# Shaping a minibinder for a Brachyspira EIIA protein

How can a small helical protein cover a surface where oily side chains sit among charged groups and exposed backbone? Burying nonpolar surface is generally favorable, but a buried polar group gives up water and needs a new partner. That is the problem posed by this site on the ascorbate-specific PTS system EIIA component from Brachyspira.

Target sequence: MIDPIELSLSKNLYKANIKSKNWQDALRETAEILEANNCITKNYVEKIIEDSFKLNFYYVIGENIAIPHTSPEFGAIKTSIAITTSKNGIYFENHEFNPVKVIFMISVLKTDDHIDFIMKIADILQNRDFIYNLSNCMNDNELKNVLSNHIKN

Starting binder, 71 residues: MSREERRKRIQDFLYAFIASYFYLYNPDSDDIDVEEIKEEFKEWAEKNGLEMLSDEELEELIKERLRRLRR

Co-folded model of the target and the binder:
Amino acid sequence: MIDPIELSLSKNLYKANIKSKNWQDALRETAEILEANNCITKNYVEKIIEDSFKLNFYYVIGENIAIPHTSPEFGAIKTSIAITTSKNGIYFENHEFNPVKVIFMISVLKTDDHIDFIMKIADILQNRDFIYNLSNCMNDNELKNVLSNHIKN
Amino acid sequence: MSREERRKRIQDFLYAFIASYFYLYNPDSDDIDVEEIKEEFKEWAEKNGLEMLSDEELEELIKERLRRLRR
């Protein structure tokens, strides 16, 4: 299975330092990257947003990090990942892991191992220096460089 | 690896695992099986060479996370 970071980088599925006004807009802005590349439907992100309060932001899994995703039946078209960052941070209500500074929006087809893909991202998230470097990118060129350097290592 | 570092590492993977588990299961259900989550996570961890916590520590982390997700 392809490295999630390599997938994002090779397909230009990333955007640095988003200025979203709230967490819903941050998710939609990240989703637009995947939508524009025919990786998810709009319903996919709307389902994630709809379930956020019900499931107490299940996709906010650690300090500064969110991995928004839902069942592929709600609109996964291609296995993919979009990476967005926010230097100022995005507040998912009063969640204990706020502010979120890196969003990994994930789409995995039914035919692919959803758990394996997510767990590869969890392994990447163990690298706190990498997360710090991602979160401090000011523009897409810096983000591209941080992603490229991670792959080379 | 220190004991604290191992616990934090396990917690990070566990939270991701539980998040992926939730799109498969309704979290409002009384049918959520802590033992099943524990055994499935341990199986994944063994395949991937992750050093594990005691069963008691792992069960405590799972229960704590599920409680927070329901509220």

Every structure here, and every gain, loss or unchanged result, is computed rather than measured. Each variant is compared with the baseline, the best design so far. Replacements are always in the binder, and the residues they contact belong to the target.

## The central helix and its flanks

What happens on changing phenylalanine 17 to methionine, where the ring in the binder's first helix rests on the target's Ile115 and Met119?

Prediction: affinity falls. Met17 keeps Met119 but loses Ile115, suggesting that a broad ring spans this nonpolar patch better than a flexible chain.

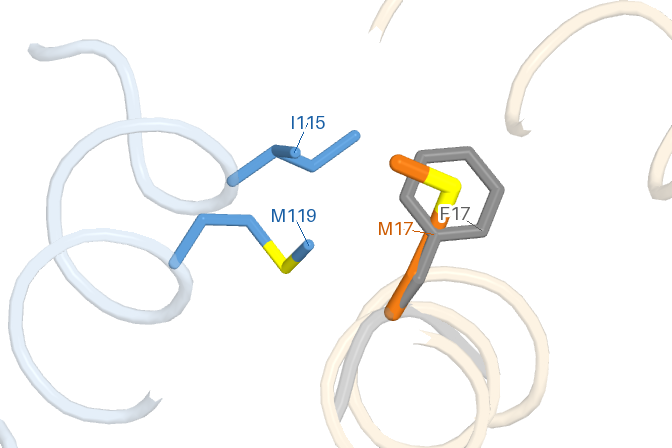
Phenylalanine 17 to methionine beside Ile115 and Met119, with the old side chain gray, the new one orange and target residues blue. In every panel, a dashed line is a polar contact in that particular model; the description keeps to bonds found in a majority of the models.

How does the binder fare with tyrosine 15 to phenylalanine and arginine 65 to phenylalanine? Tyr15 lies against Ile61 and Phe97, while Arg65, in the third helix, hydrogen-bonds to the backbone of Tyr58 and Val60.

Prediction: the variant underperforms in silico. Phe15 only grazes Ile61, and Phe65 only grazes Tyr58. Lost packing, lost hydrogen bonds or both could be responsible.

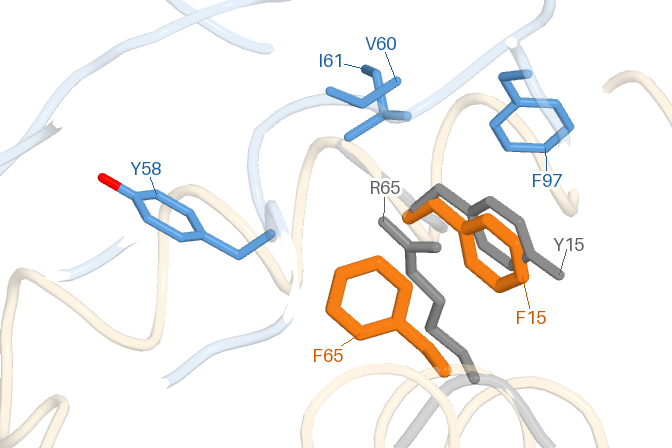
Tyrosine 15 and arginine 65, each to phenylalanine, with target Tyr58, Val60, Ile61 and Phe97.

Asp12, in the first helix, hydrogen-bonds to the target's Gln126. What follows from aspartate 12 to phenylalanine?

Prediction: affinity rises, and this becomes the baseline. The ring settles against Ile61, Gly62, Ile65, Ala122, Leu125 and Gln126. Covering this largely nonpolar pocket probably outweighs the hydrogen bond given up.

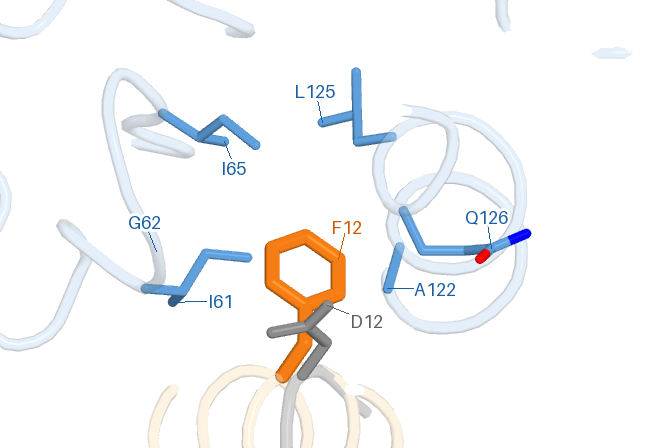
Aspartate 12 to phenylalanine, with target Ile61, Gly62, Ile65, Ala122, Leu125 and Gln126.

What about alanine 16 to leucine with arginine 68 to histidine? Ala16 brushes Ile61, Ile118, Met119 and Ala122. Arg68 forms a salt bridge with Glu96, and its backbone bonds to Asn56.

Prediction: a loss in affinity. Leu16 packs against Ile61 and Ile118, and His68 adds bonds to Asn56 but lacks the salt bridge. The binder's Phe12 loses Leu125 and its Tyr15 loses Ile61 and Phe97, so leucine may crowd its neighbors, though neither replacement is isolated.

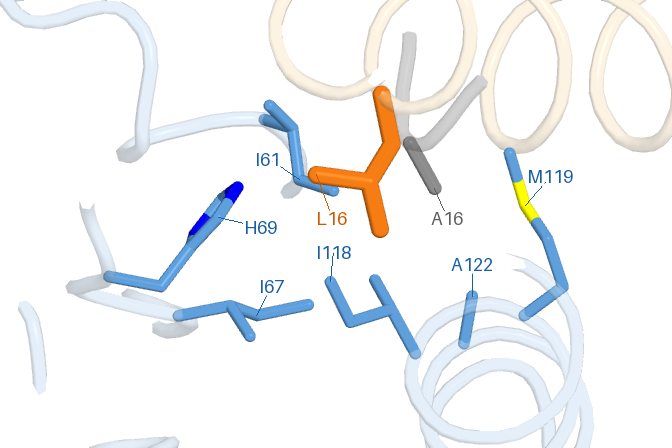
Alanine 16 to leucine, with target Ile61, Ile67, His69, Ile118, Met119 and Ala122.

Tyr25, late in the first helix, leans on the target's Ile115, and Arg65 bonds to the target's backbone. How do tyrosine 25 to proline and arginine 65 to leucine play out?

Prediction: affinity decreases. Neither new residue holds a steady contact. Proline may disturb the helix, and leucine, like phenylalanine earlier, has no side-chain donor to offer the target's backbone.

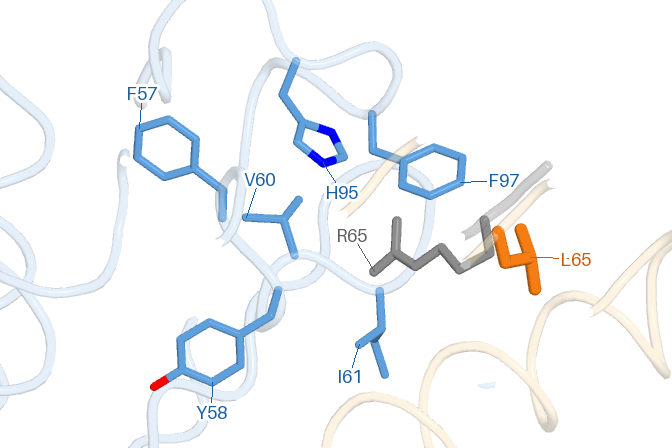
Arginine 65 to leucine, with target Phe57, Tyr58, Val60, Ile61, His95 and Phe97.

What results from phenylalanine 13 to arginine plus alanine 19 to tyrosine? Phe13 covers Met119, Ala122, Asp123 and Gln126. Ala19 sits against Tyr58, its backbone bonded to His69.

Prediction: a large loss in affinity. Arg13 keeps Met119 and pairs with Asp123, but lets go of Ala122 and Gln126. Tyr19 packs on Tyr58 and His69 without the backbone bond. The binder's Tyr15 also loses Ile61, and Arg65 loses Val60. Reduced nonpolar cover and extra bulk are both plausible causes.

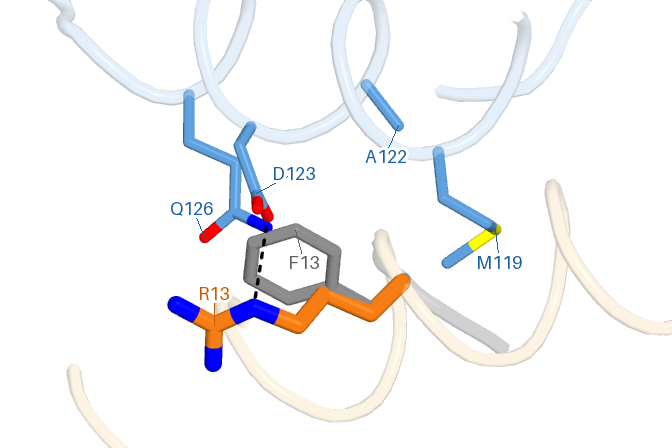
Phenylalanine 13 to arginine, with target Met119, Ala122, Asp123 and Gln126.

In the first helix, Ser20 touches Ile118, while Tyr23 hydrogen-bonds to Asp51 and Thr70 and also lies against Leu55 and Tyr58. What do serine 20 to alanine and tyrosine 23 to isoleucine do?

Prediction: the pair outperforms the baseline in silico and is carried forward. Ala20 meets both Ile115 and Ile118, while Ile23 rests on Tyr58 and Thr70 without the hydrogen bonds. Alanine favors helices and may suit those isoleucines better than a hydroxyl does, but the credit cannot be divided.

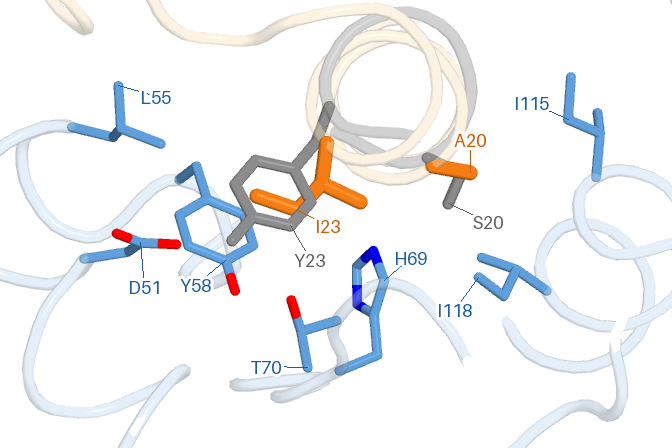
Serine 20 to alanine and tyrosine 23 to isoleucine, with target Asp51, Leu55, Tyr58, His69, Thr70, Ile115 and Ile118.

## The loops and the first helix

Pro27, in a loop, touches the target's Leu55, and Arg71, at the binder's tail, touches Asn56. What is the effect of proline 27 to glutamate and arginine 71 to leucine?

Prediction: affinity holds level, so the baseline stays. Glu27 has no lasting contact, while Leu71 reaches Leu55, possibly compensating.

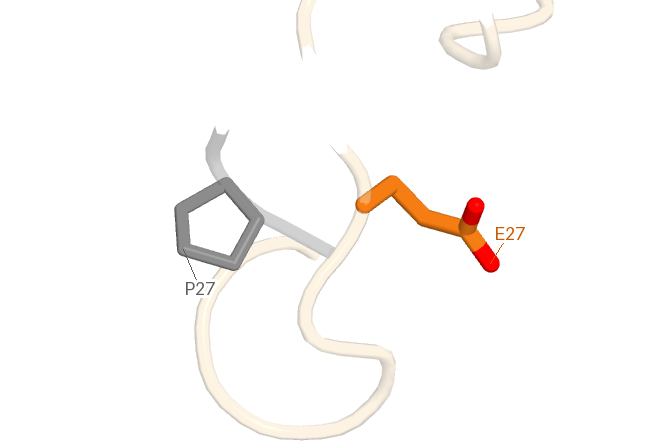
Proline 27 to glutamate, with the old binder laid onto the new pose and no target residue near enough to draw.

How about leucine 24 to lysine with arginine 68 to valine? Leu24 rests on His114, and Arg68 still pairs with Glu96.

Prediction: no clear change in affinity. Lys24 lies against Ile115, and Val68 keeps only the backbone bond to Asn56. The salt bridge may be dispensable, unless its loss is offset, for instance by the binder's Ile23 now reaching His69 and Ser71.

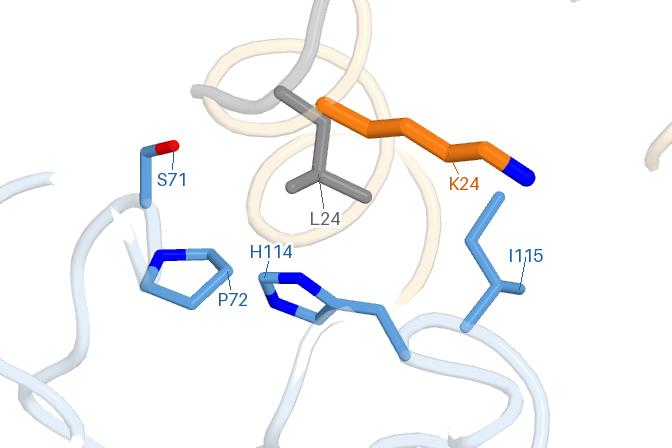
Leucine 24 to lysine, with target Ser71, Pro72, His114 and Ile115.

Where does phenylalanine 13 to leucine lead, given the ring's contacts with Met119, Ala122, Asp123 and Gln126?

Prediction: it matches the baseline in silico. Leu13 retains all but Asp123, so a nonpolar side chain here apparently need not be aromatic.

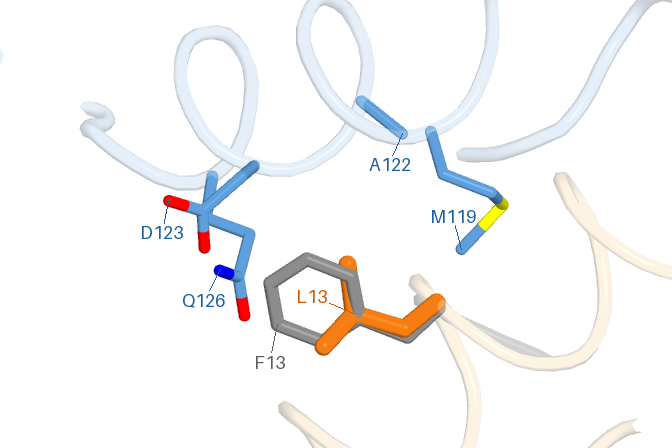
Phenylalanine 13 to leucine, with target Met119, Ala122, Asp123 and Gln126.

Arg9, early in the first helix, has no steady partner in this baseline. What comes of arginine 9 to glutamine?

Prediction: affinity is about the same. Gln9 merely brushes Gln126, probably too lightly to matter.

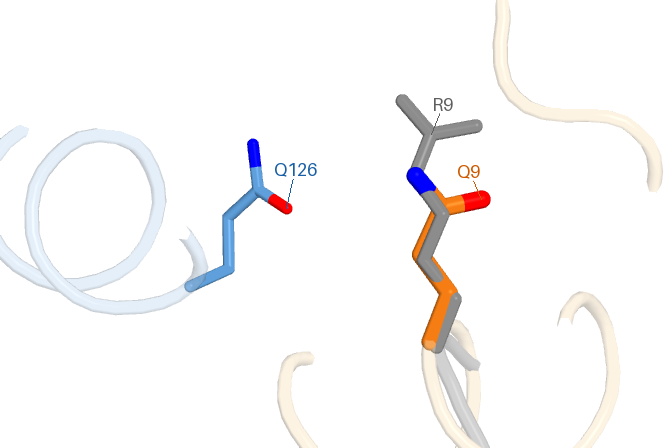
Arginine 9 to glutamine, with target Gln126.

What does arginine 71 to histidine do where the tail meets the target's Asn56?

Prediction: a neutral result. His71 only skims Asn56, suggesting that the original contact contributes little.

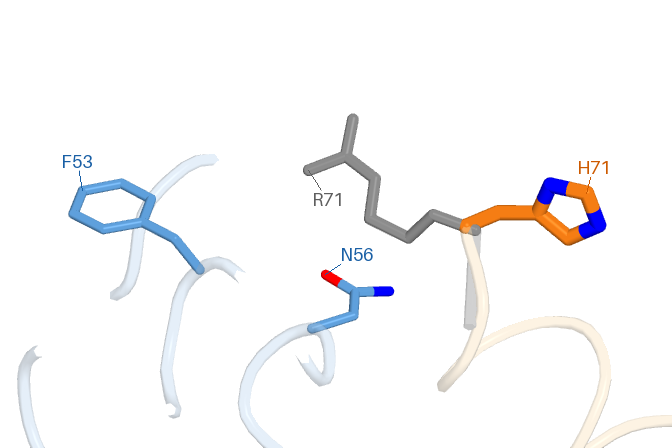
Arginine 71 to histidine, with target Phe53 and Asn56.

Ile23 sits on the target's Tyr58 and Thr70. What changes with isoleucine 23 to leucine?

Prediction: affinity stays level. Leu23 keeps both contacts and adds His69 and a backbone bond to Ser71. Despite these additions, the two isomers seem to serve equally well.

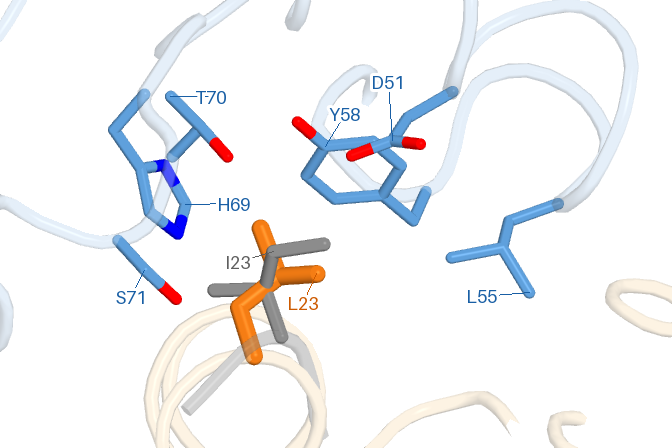
Isoleucine 23 to leucine, with target Asp51, Leu55, Tyr58, His69, Thr70 and Ser71.

How does proline 27 to valine affect the loop that leans on the target's Leu55?

Prediction: neither gain nor loss. Val27 grazes Leu55, while the binder's Ile23 gains His69 and Ser71 and its Leu24 loses His114. These shifts may cancel.

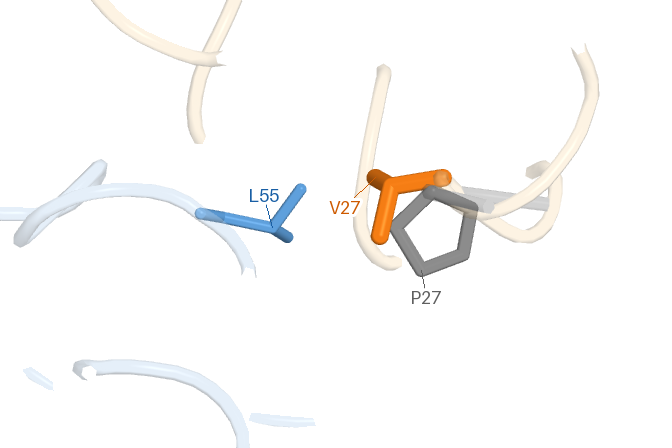
Proline 27 to valine, with target Leu55.

Back at the tail's contact with Asn56, what about arginine 71 to glutamine?

Prediction: affinity is essentially unchanged. Gln71 makes only glancing contact with Asn56, again implying a tolerant position.

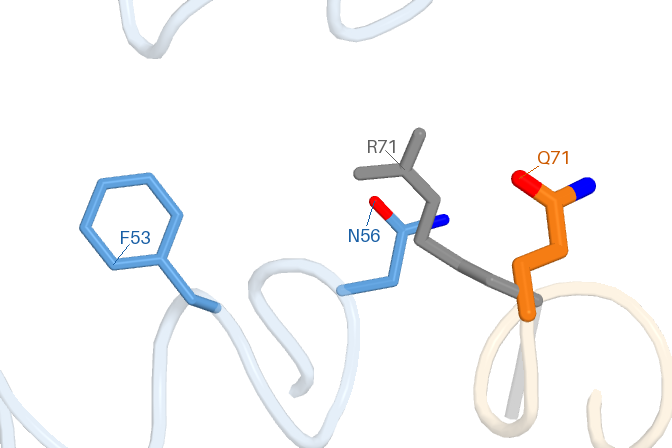
Arginine 71 to glutamine, with target Phe53 and Asn56.

What happens with phenylalanine 13 to tyrosine and alanine 16 to leucine? Phe13 covers Met119, Ala122, Asp123 and Gln126, and Ala16 lightly touches Ile61, Ile67, Ile118, Met119 and Ala122.

Prediction: affinity falls sharply. Tyr13 keeps the ring's contacts and hydrogen-bonds to Asp123, while Leu16 presses on Ile67, Ile118, Met119 and Ala122. The binder's Ala19 loses its bond to His69, and Ala20 loses Ile115. Both Leu16 variants disturb neighboring contacts, which hints at crowding, though tyrosine may share the blame.

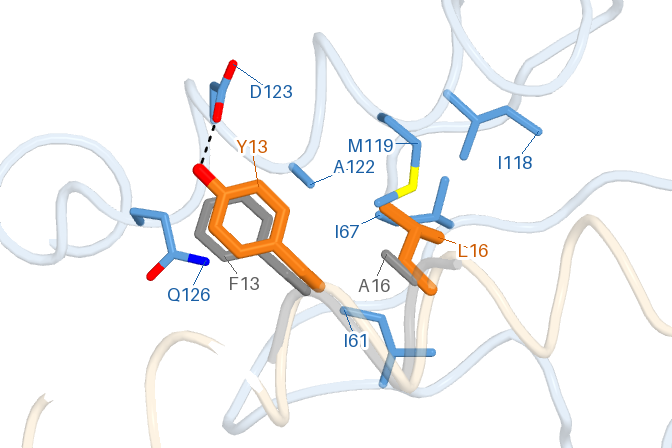
Phenylalanine 13 to tyrosine and alanine 16 to leucine, with target Ile61, Ile67, Ile118, Met119, Ala122, Asp123 and Gln126.

## Around the interface

Phe22, in the first helix, rests on the target's Leu55, while Ser29, in the following loop, has no steady partner. What do phenylalanine 22 to leucine and serine 29 to proline bring?

Prediction: affinity increases, making this the baseline. Neither new residue steadily touches the target. The binder's Ile23 gains His69 and Ser71, and Leu69 takes over Leu55 from Pro27, while Ala19 loses its bond to His69. The contacts do not clearly explain the gain, though proline might stiffen the loop.

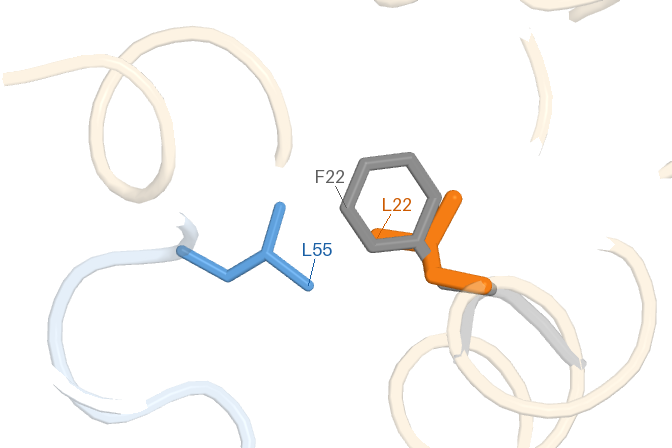
Phenylalanine 22 to leucine, with target Leu55.

What follows from isoleucine 10 to valine with phenylalanine 13 to leucine? Ile10 has no steady target contact, and Phe13 still covers Met119, Ala122, Asp123 and Gln126.

Prediction: the variant ties in silico and is set aside. Val10 stays clear of the target, and the binder's Leu69 loses Leu55. Leu13 again gives up only Asp123, apparently preserving the useful packing.

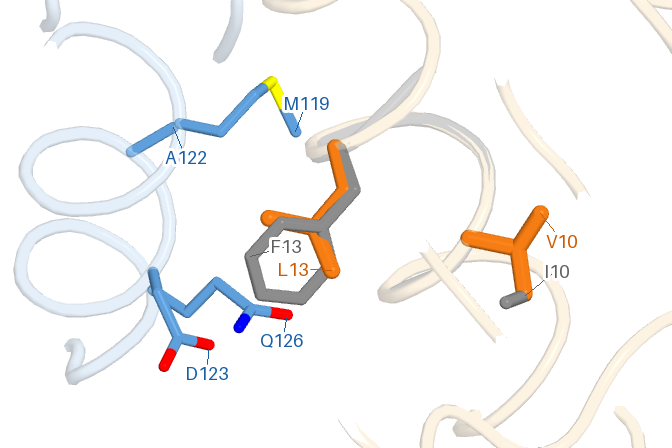
Isoleucine 10 to valine and phenylalanine 13 to leucine, with target Met119, Ala122, Asp123 and Gln126.

Glu35 and Glu43, in the second helix, have no steady target contacts. How do glutamate 35 to aspartate and glutamate 43 to arginine turn out?

Prediction: no appreciable change in affinity. Neither new residue engages the target, which probably explains the tolerance, although the binder's Ile23 loses His69 and Ser71.

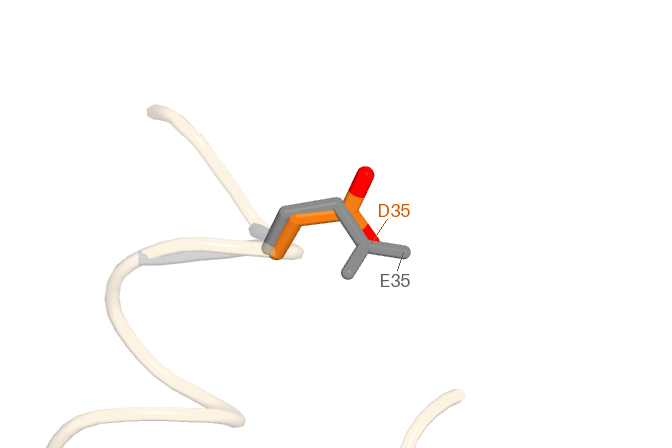
Glutamate 35 to aspartate, with no target residue close enough to draw.

## The whole interface

The best design carries aspartate 12 to phenylalanine, serine 20 to alanine, phenylalanine 22 to leucine, tyrosine 23 to isoleucine and serine 29 to proline. It shows a large predicted gain over the start, and its interface is modelled with confidence.

Final binder: MSREERRKRIQFFLYAFIAAYLILYNPDPDDIDVEEIKEEFKEWAEKNGLEMLSDEELEELIKERLRRLRR

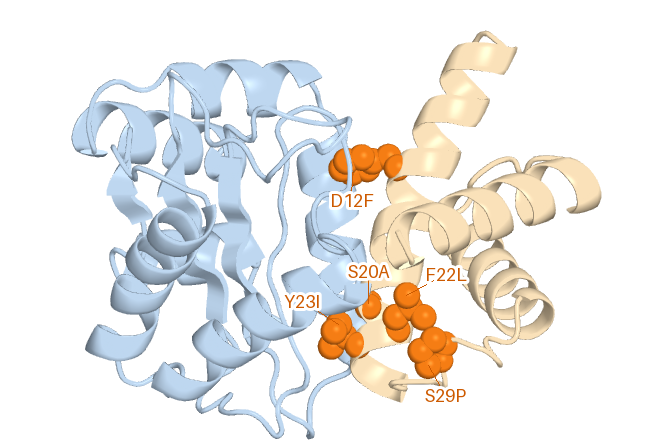
The final complex, with the target pale blue, the binder pale orange and side chains that differ from the start as orange spheres.

The predictions favor a largely nonpolar face on the binder's first helix. Phe12 fills the pocket around the target's Ile61, Ile65 and Leu125, and Phe17 spans Ile115 and Met119. Position 13 takes phenylalanine or leucine over Met119 and Ala122, and position 23 takes isoleucine or leucine against Tyr58 and Thr70. Alanines at 16, 19 and 20 appear to let the helix sit close.

Around that face, the predictions favor keeping Tyr15 against the target's Ile61 and Phe97, and Arg65 bonded to the backbone of Tyr58 and Val60. Leu22 and Pro29 are favored as a pair. The binder's Trp44 on Met119 and Leu69 on Leu55 and Tyr58 add packing but are untested, while positions 9, 27 and 71 appear tolerant.

The predictions disfavor methionine at 17 and, with the caveat that these changes come only in pairs, bulk at 16 or 19, arginine or tyrosine at 13, proline at 25 and nonpolar side chains at 65. On this target, covering nonpolar surface without crowding appears to matter more than adding polar contacts.